Q: A phenylalanine juts from a helix of the target, an archaeal acylphosphatase, toward an 85-residue minibinder. How do the two fit together?

Target: MNEKRVKKMMLNKRIVIEGEKVHNVGYRPFLLWKACELGIPNYDAKNVEEEGKQMMIVSFGGEENQLKSFIEFVKENYPPRAKVSGVSEDEPPERVMSMDSYIKFLHVEQLYELAHIPQIYKELKNVNGVIQI

Starting binder: NNDFVIELLKLMIDFLQSVLKMGVKEAEKEIEKLMKEIRKAIKKIEDGDLSPEEIQKIVKKLIEKLYDLPYFVNANDDDDDDDDD

The predicted pose of the binder on its target:
């Protein structure tokens, strides 16, 4: 009996990107754009620091060809300011949130940063200005 | 004026509702508990009961609870077993 139709399987993957500088280099929006371009339906990315080592844990789920293309992209392309020492695969996650849910979470993070601005502005009005970088 | 903070808290509820729709049974009670905490915080902020410092501490704690939700990690991610009621 031949399998005439290749069954599309939804798979989950997790990769770990580690290096001297992988945080605050634009990595999360860089990878999000590619995941969206590939049509990956389930996706999140999370910065983790472990004893001074910067890591980014990327969990994604979709069709096998989408995941292979994404992994290949991650291994070959870094944001310009990133200093990556390794990209490795980790245990597949049981669940990956939808891309829509992840984007809502990013909006929460962005507004959280904005919610701090009024407090910082109040401090600037009451004391000397913040020394510029 | 606390409008940005209230909007942030409402977005957190919207995010949590979207995760509930995914049907993650093992996280359902934790998510509902966190949404209840967020709604309570909104009411206190609207009533003017909290100082700016208290608001920032509450928002930081709620953000940290979002990051700790099990939907970000596999089912065997340990919570704090010492404090399990």
């Amino acid at each position: 009996m031949n399998e005439k139709r290749v069954k599309k399987m939804m798979l989950n993957k997790r990769i770990v990107i580690e290096g001297e500088k992988v945080h605050n280099v634009g990595y999360r929006p860089f990878l999000l754009w590619k995941a969206c371009e590939l049509g990956i339906p389930n996706y999140d990315a999370k910065n983790v620091e472990e004893e001074g080592k910067q890591m980014m844990i990327v969990s994604f789920g979709g069709e096998e060809n989408q995941l292979k293309s994404f992994i290949e992209f991650v291994k070959e392309n870094y944001p310009p300011r990133a200093k990556v020492s390794g990209v490795s695969e980790d245990e597949p996650p049981e669940r990956v949130m939808s891309m829509d849910s992840y984007i809502k979470f990013l909006h929460v993070e962005q507004l959280y940063e904005l919610a701090h601005i009024p407090q910082i502005y109040k401090e600037l009005k009451n004391v000397n200005g913040v020394i510029q970088i | 004026n606390n409008d940005f903070v209230i909007e942030l808290l409402k977005l957190m509820i919207d995010f949590l509702q979207s995760v509930l729709k995914m049907g993650v049974k093992e996280a359902e009670k934790e998510i509902e508990k966190l949404m209840k905490e967020i709604r309570k915080a909104i009411k206190k902020i609207e009533d003017g009961d909290l100082s700016p410092e208290e608001i920032q501490k509450i928002v930081k704690k709620l953000i940290e609870k979002l990051y700790d939700l099990p939907y970000f990690v596999n089912a065997n991610d340990d919570d704090d077993d010492d404090d399990d009621d």

A: The binder's first and third helices cover that residue, Phe105, and nearby target residues Met97, Val108, Leu111 and Tyr112. All structures and outcomes here are computed, not measured. Each variant is compared with the parent, the best design so far.

Q: Does the A75N/N76I variant retain less predicted affinity than the parent?

A: No, it holds more, and becomes the parent. Both positions lie in the binder's tail loop. Ala75 grazes the target's Glu94, Asn75 grazes Arg14 and Pro93, and position 76 makes no lasting contact either way. The gain may come from their neighbors: binder Val73 and Asn74 now hydrogen-bond to target Arg95 and Asp44, while binder Glu26 escapes the like charge of Glu94. Neither mutation can be credited alone.

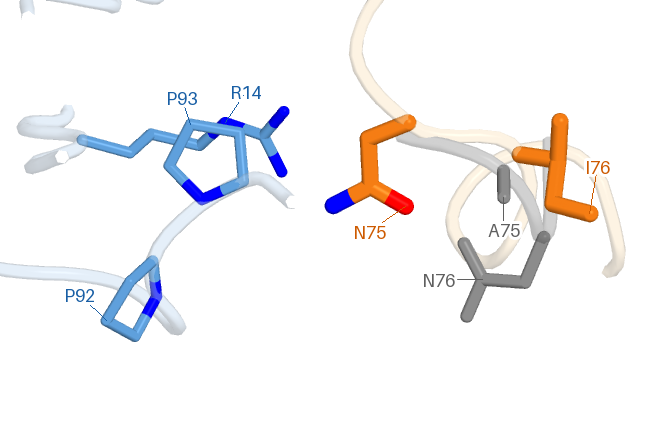
A75N/N76I near target Arg14 and Pro93, with old side chains gray, new ones orange and target residues blue. Each close-up shows one of several predicted models, with close polar atoms joined by dashes; the text follows the consensus of the predictions, so the two can differ.

Q: Might D84L make this a weaker binder in the model?

A: Not weaker, just equivalent, so the parent stays. Near the tail's end, neither aspartate nor leucine settles against the target.

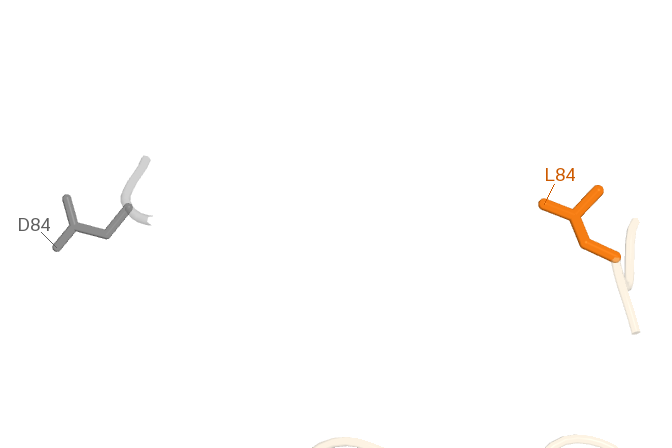
D84L, with no target residue close enough to draw.

Q: Does K60R impair predicted binding?

A: No, binding is left intact, and the parent stays. On the third helix, lysine and arginine offer the same charge, and both only skim the target's Tyr112.

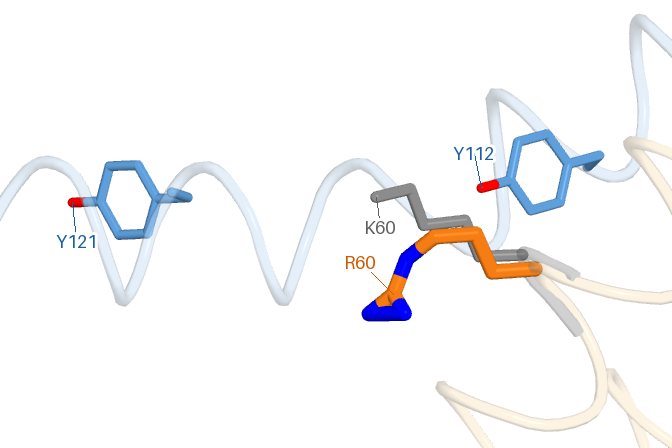
K60R with target Tyr112 and Tyr121.

Q: Is D68N/P70L expected to bind more tightly or more loosely?

A: Far more loosely, so it is dropped. In the parent's third helix, Asp68 forms a salt bridge with target Lys46, and Pro70 rests on Met97. Asparagine lacks that charge, and leucine may alter the local backbone, but the variant's placement is too uncertain to reveal the cause.

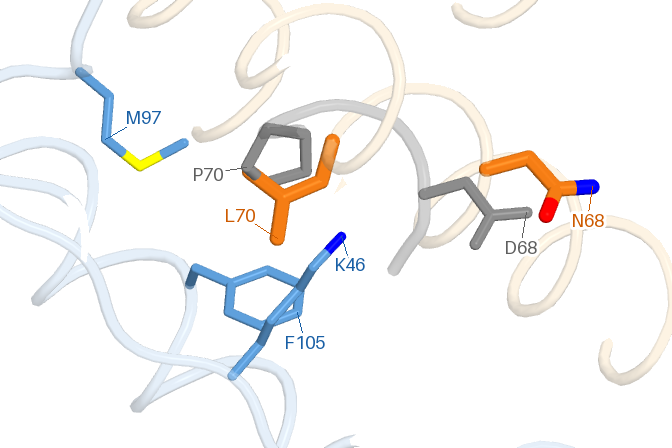
D68N/P70L with target Lys46, Met97 and Phe105.

Q: Does I63F retain less computed affinity?

A: No, it holds more, and is carried forward. From the third helix, isoleucine reaches only the target's Tyr112, whereas phenylalanine also covers Val108 and Glu109. Binder Leu66 meets Phe105 as well. The broad ring probably fills space that isoleucine leaves open.

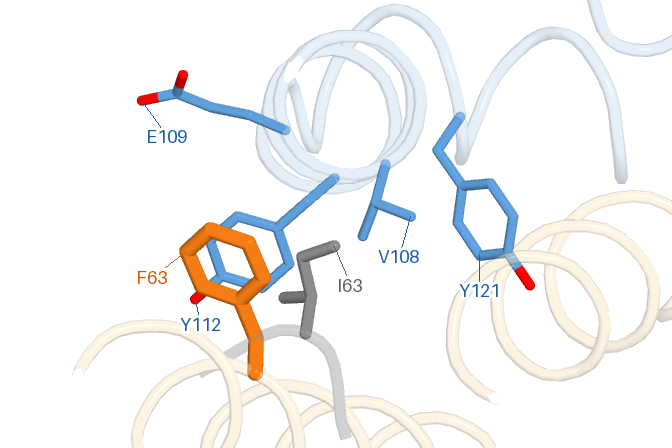
I63F with target Val108, Glu109 and Tyr112.

Q: Would E7A/P70R make a weaker binder, by prediction?

A: Stronger, in fact, and both mutations are kept. Position 7, on the first helix, has no lasting contact before or after. Arg70 preserves proline's contact with target Met97, adds Phe105, forms a salt bridge with Asp44 and hydrogen-bonds to Ala45's backbone. Its long stem and charged tip seem suited to a spot where nonpolar surface meets an acid, though neither mutation is tested alone. Elsewhere, binder Ser18 gains a hydrogen bond to target Asp100, while binder Asp14 loses its salt bridge to Lys104.

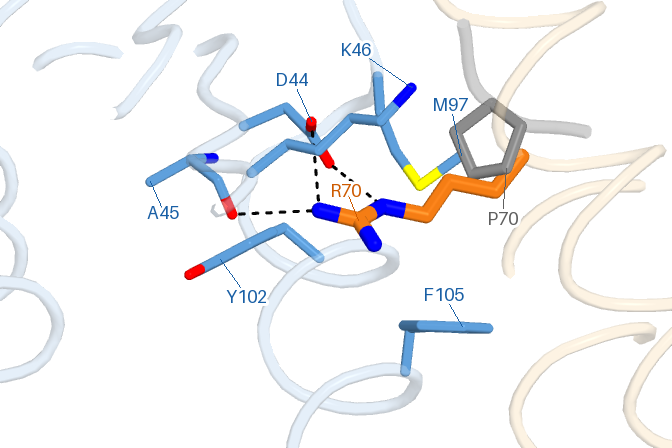
P70R with target Asp44, Ala45, Met97 and Phe105.

Q: Does Y71D impair modelled binding?

A: No, it improves binding and joins the parent. Late in the third helix, tyrosine only brushes the target's Lys46, whereas aspartate forms a salt bridge with it. Binder Tyr67 and Arg70 also settle against that lysine. These gains apparently outweigh Arg70's new closeness to the target's positive Arg28.

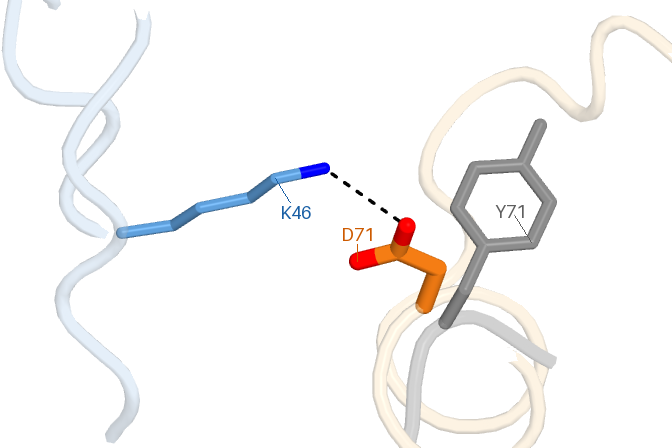
Y71D with target Lys46.

Q: Is K43R predicted to be tighter or looser?

A: Neither; it matches the parent and is set aside. This second-helix position has no lasting target contact with either side chain. Binder Asn75 slips off target Pro93 at no evident cost.

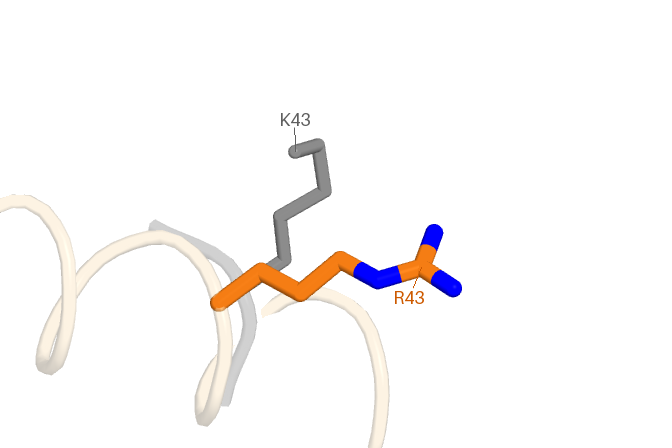
K43R, with no target residue within drawing range.

Q: Does M22D/I76L retain less predicted affinity?

A: No, about the same, so the parent stands. In the first helix, Met22 lies against target Met97 and Ser98. Aspartate gives up Met97 but hydrogen-bonds to Ser98 and Ser101. In the tail, Ile76 grazes target Arg14 and Lys46, while leucine nestles against Arg14 and Ile57. The new hydrogen bonds may merely repay the lost packing and the cost of taking a charge out of water.

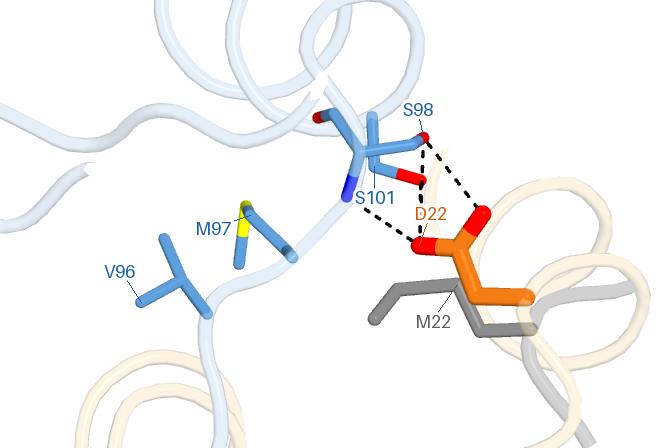
M22D with target Met97, Ser98 and Ser101.

Q: Might F4L weaken the binder in the model?

A: No, it is equivalent, and is not kept. Early in the first helix, phenylalanine touches target Leu111, Leu114 and Ala115. Leucine loses Ala115, while binder Leu11 picks up His107. A smaller hydrophobic side chain seems sufficient here.

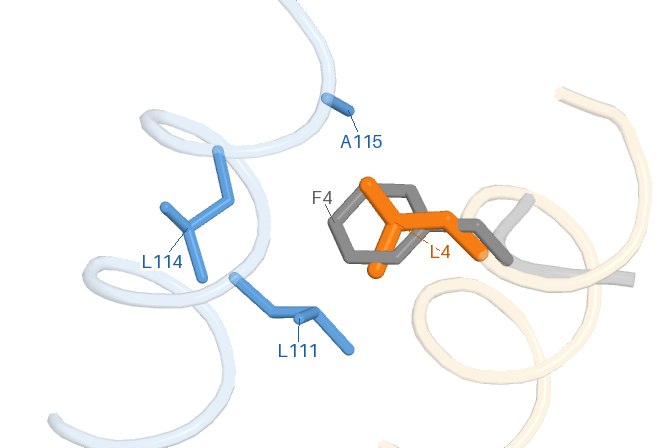
F4L with target Leu111, Leu114 and Ala115.

Q: Does F4L/S18A impair computed binding?

A: No, binding is intact, and the parent stays. Leu4 now touches target Leu111 and Ala115. In the first helix, Ala18 gives up serine's side-chain hydrogen bonds to target Asp100 and Ser101, but still sits against Ser101 and Lys104, with a backbone bond to Ser101. Since F4L alone is neutral, the hydroxyl looks dispensable.

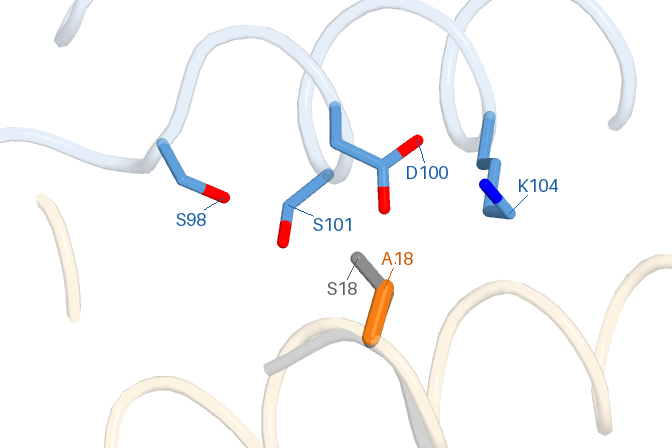
S18A with target Asp100, Ser101 and Lys104.

Q: Is I76L by itself expected to be tighter or looser?

A: Neither, so the parent keeps isoleucine. Leucine lies more fully against target Arg14, and binder Val19 gains a backbone bond to Ser101, without evident benefit. That suggests M22D is roughly neutral too.

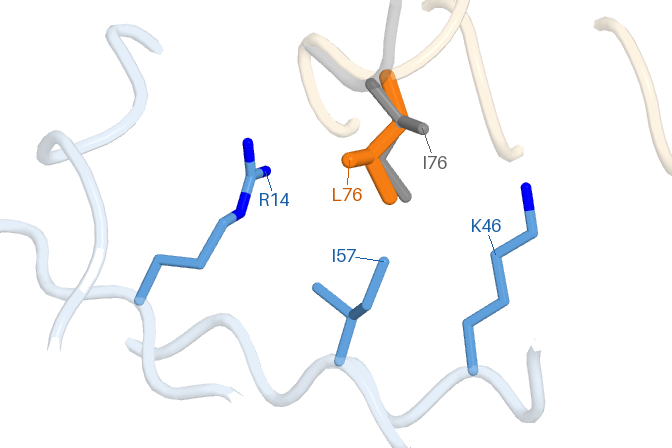
I76L with target Arg14, Lys46 and Ile57.

Q: Does L11D/F15H retain less predicted affinity?

A: Yes, far less, and it is discarded. Both first-helix positions keep their target neighbors: Leu111 for position 11, and Met97, Ser101, Lys104 and Phe105 for position 15. Histidine even adds a hydrogen bond to Ser101's backbone, though binder Ser18 loses bonds. Burying a charge and a polar ring against largely oily surface is probably costly, but their shares cannot be separated.

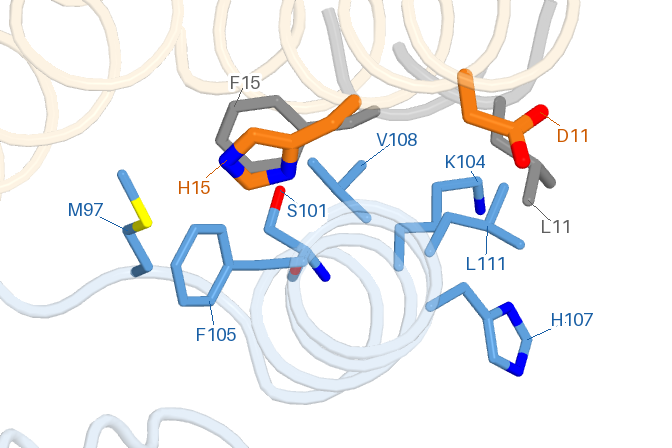
L11D/F15H with target Met97, Phe105 and Leu111.

Q: Would R70V/N74Q make a weaker binder, by prediction?

A: Yes, much weaker, so the parent stays. Of arginine's target contacts, valine keeps only Phe105, losing the Asp44 salt bridge and the Ala45 hydrogen bond. At the third helix's end, the longer Gln74 still bonds to target Asp44 but loses Asn74's bonds to Arg14 and Met97. Binder Ser18 also loses contacts. The thinner polar network likely explains the drop, with neither mutation singled out.

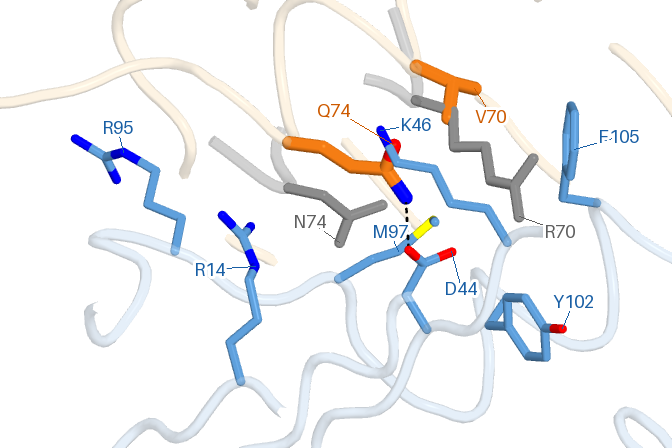
R70V/N74Q with target Arg14, Asp44, Met97 and Phe105.

Q: Does F4Y/F63Y impair modelled binding?

A: No, it is left intact, and the parent stands. Tyr4 trades contact with target Leu114 for a hydrogen bond to Leu111's backbone. Tyr63, like phenylalanine, covers target Phe105, Val108, Glu109 and Tyr112. The rings seem to do the work, with hydroxyls merely tolerated.

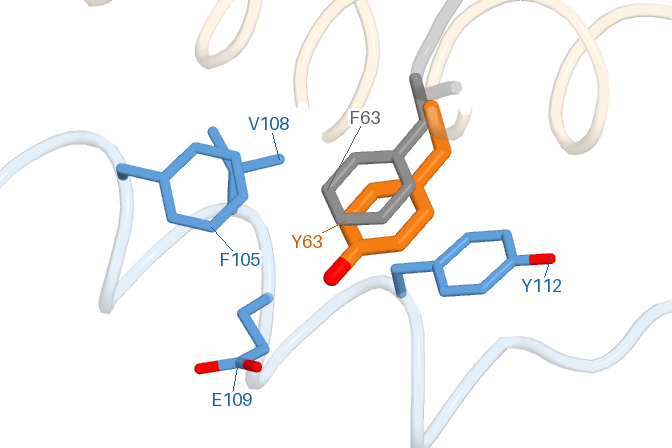
F63Y with target Phe105, Val108, Glu109 and Tyr112.

Q: Is L8M predicted to bind more tightly or more loosely?

A: Neither, and it is not kept. On the first helix, methionine retains leucine's contacts with target Leu111 and Tyr112 but loses Val108, while binder Leu11 reaches His107. Either nonpolar side chain appears to serve.

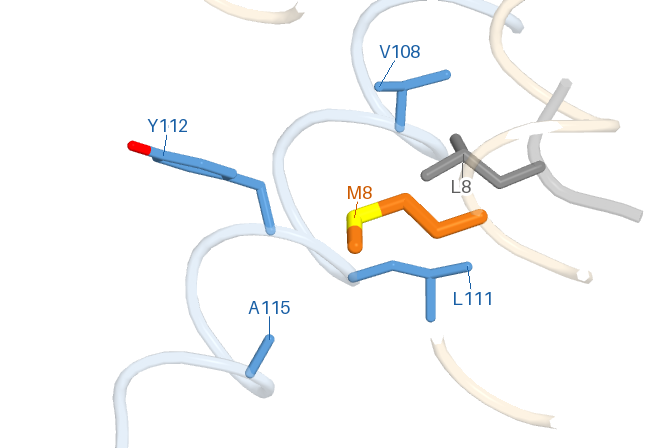
L8M with target Val108, Leu111 and Tyr112.

Q: Which design comes out best?

A: The one carrying E7A/I63F/P70R/Y71D/A75N/N76I. It is predicted to bind far better than the start, with a confidently modelled interface.

Final binder: NNDFVIALLKLMIDFLQSVLKMGVKEAEKEIEKLMKEIRKAIKKIEDGDLSPEEIQKIVKKLFEKLYDLRDFVNNIDDDDDDDDD

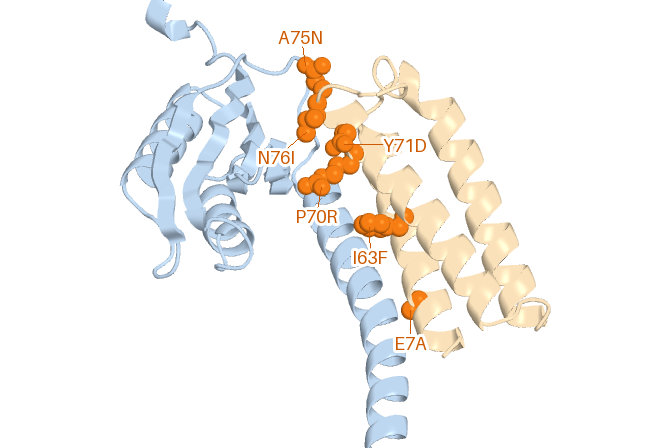
The final complex, target pale blue and binder pale orange, with side chains that differ from the start as orange spheres.

Q: What does this target want from a binder?

A: The predictions favor hydrophobic side chains at binder positions 4, 8, 11 and 15 and an aromatic ring at 63, covering the target helix from Phe105 to Ala115. Beside the target's strands, they favor Arg70 and Asn74 facing Asp44, and Asp71 facing Lys46. Binder residues 72 to 75 add hydrogen bonds, mostly involving backbone atoms, around target Arg14 and Glu94 to Met97.

Positions 18, 22, 43, 60 and 84 tolerate the mutations tried, and extra hydrogen bonds alone promise little. Avoid making 11 and 15 polar together, and avoid the pairs D68N/P70L and R70V/N74Q, which disturb the binder's polar contacts with the strands.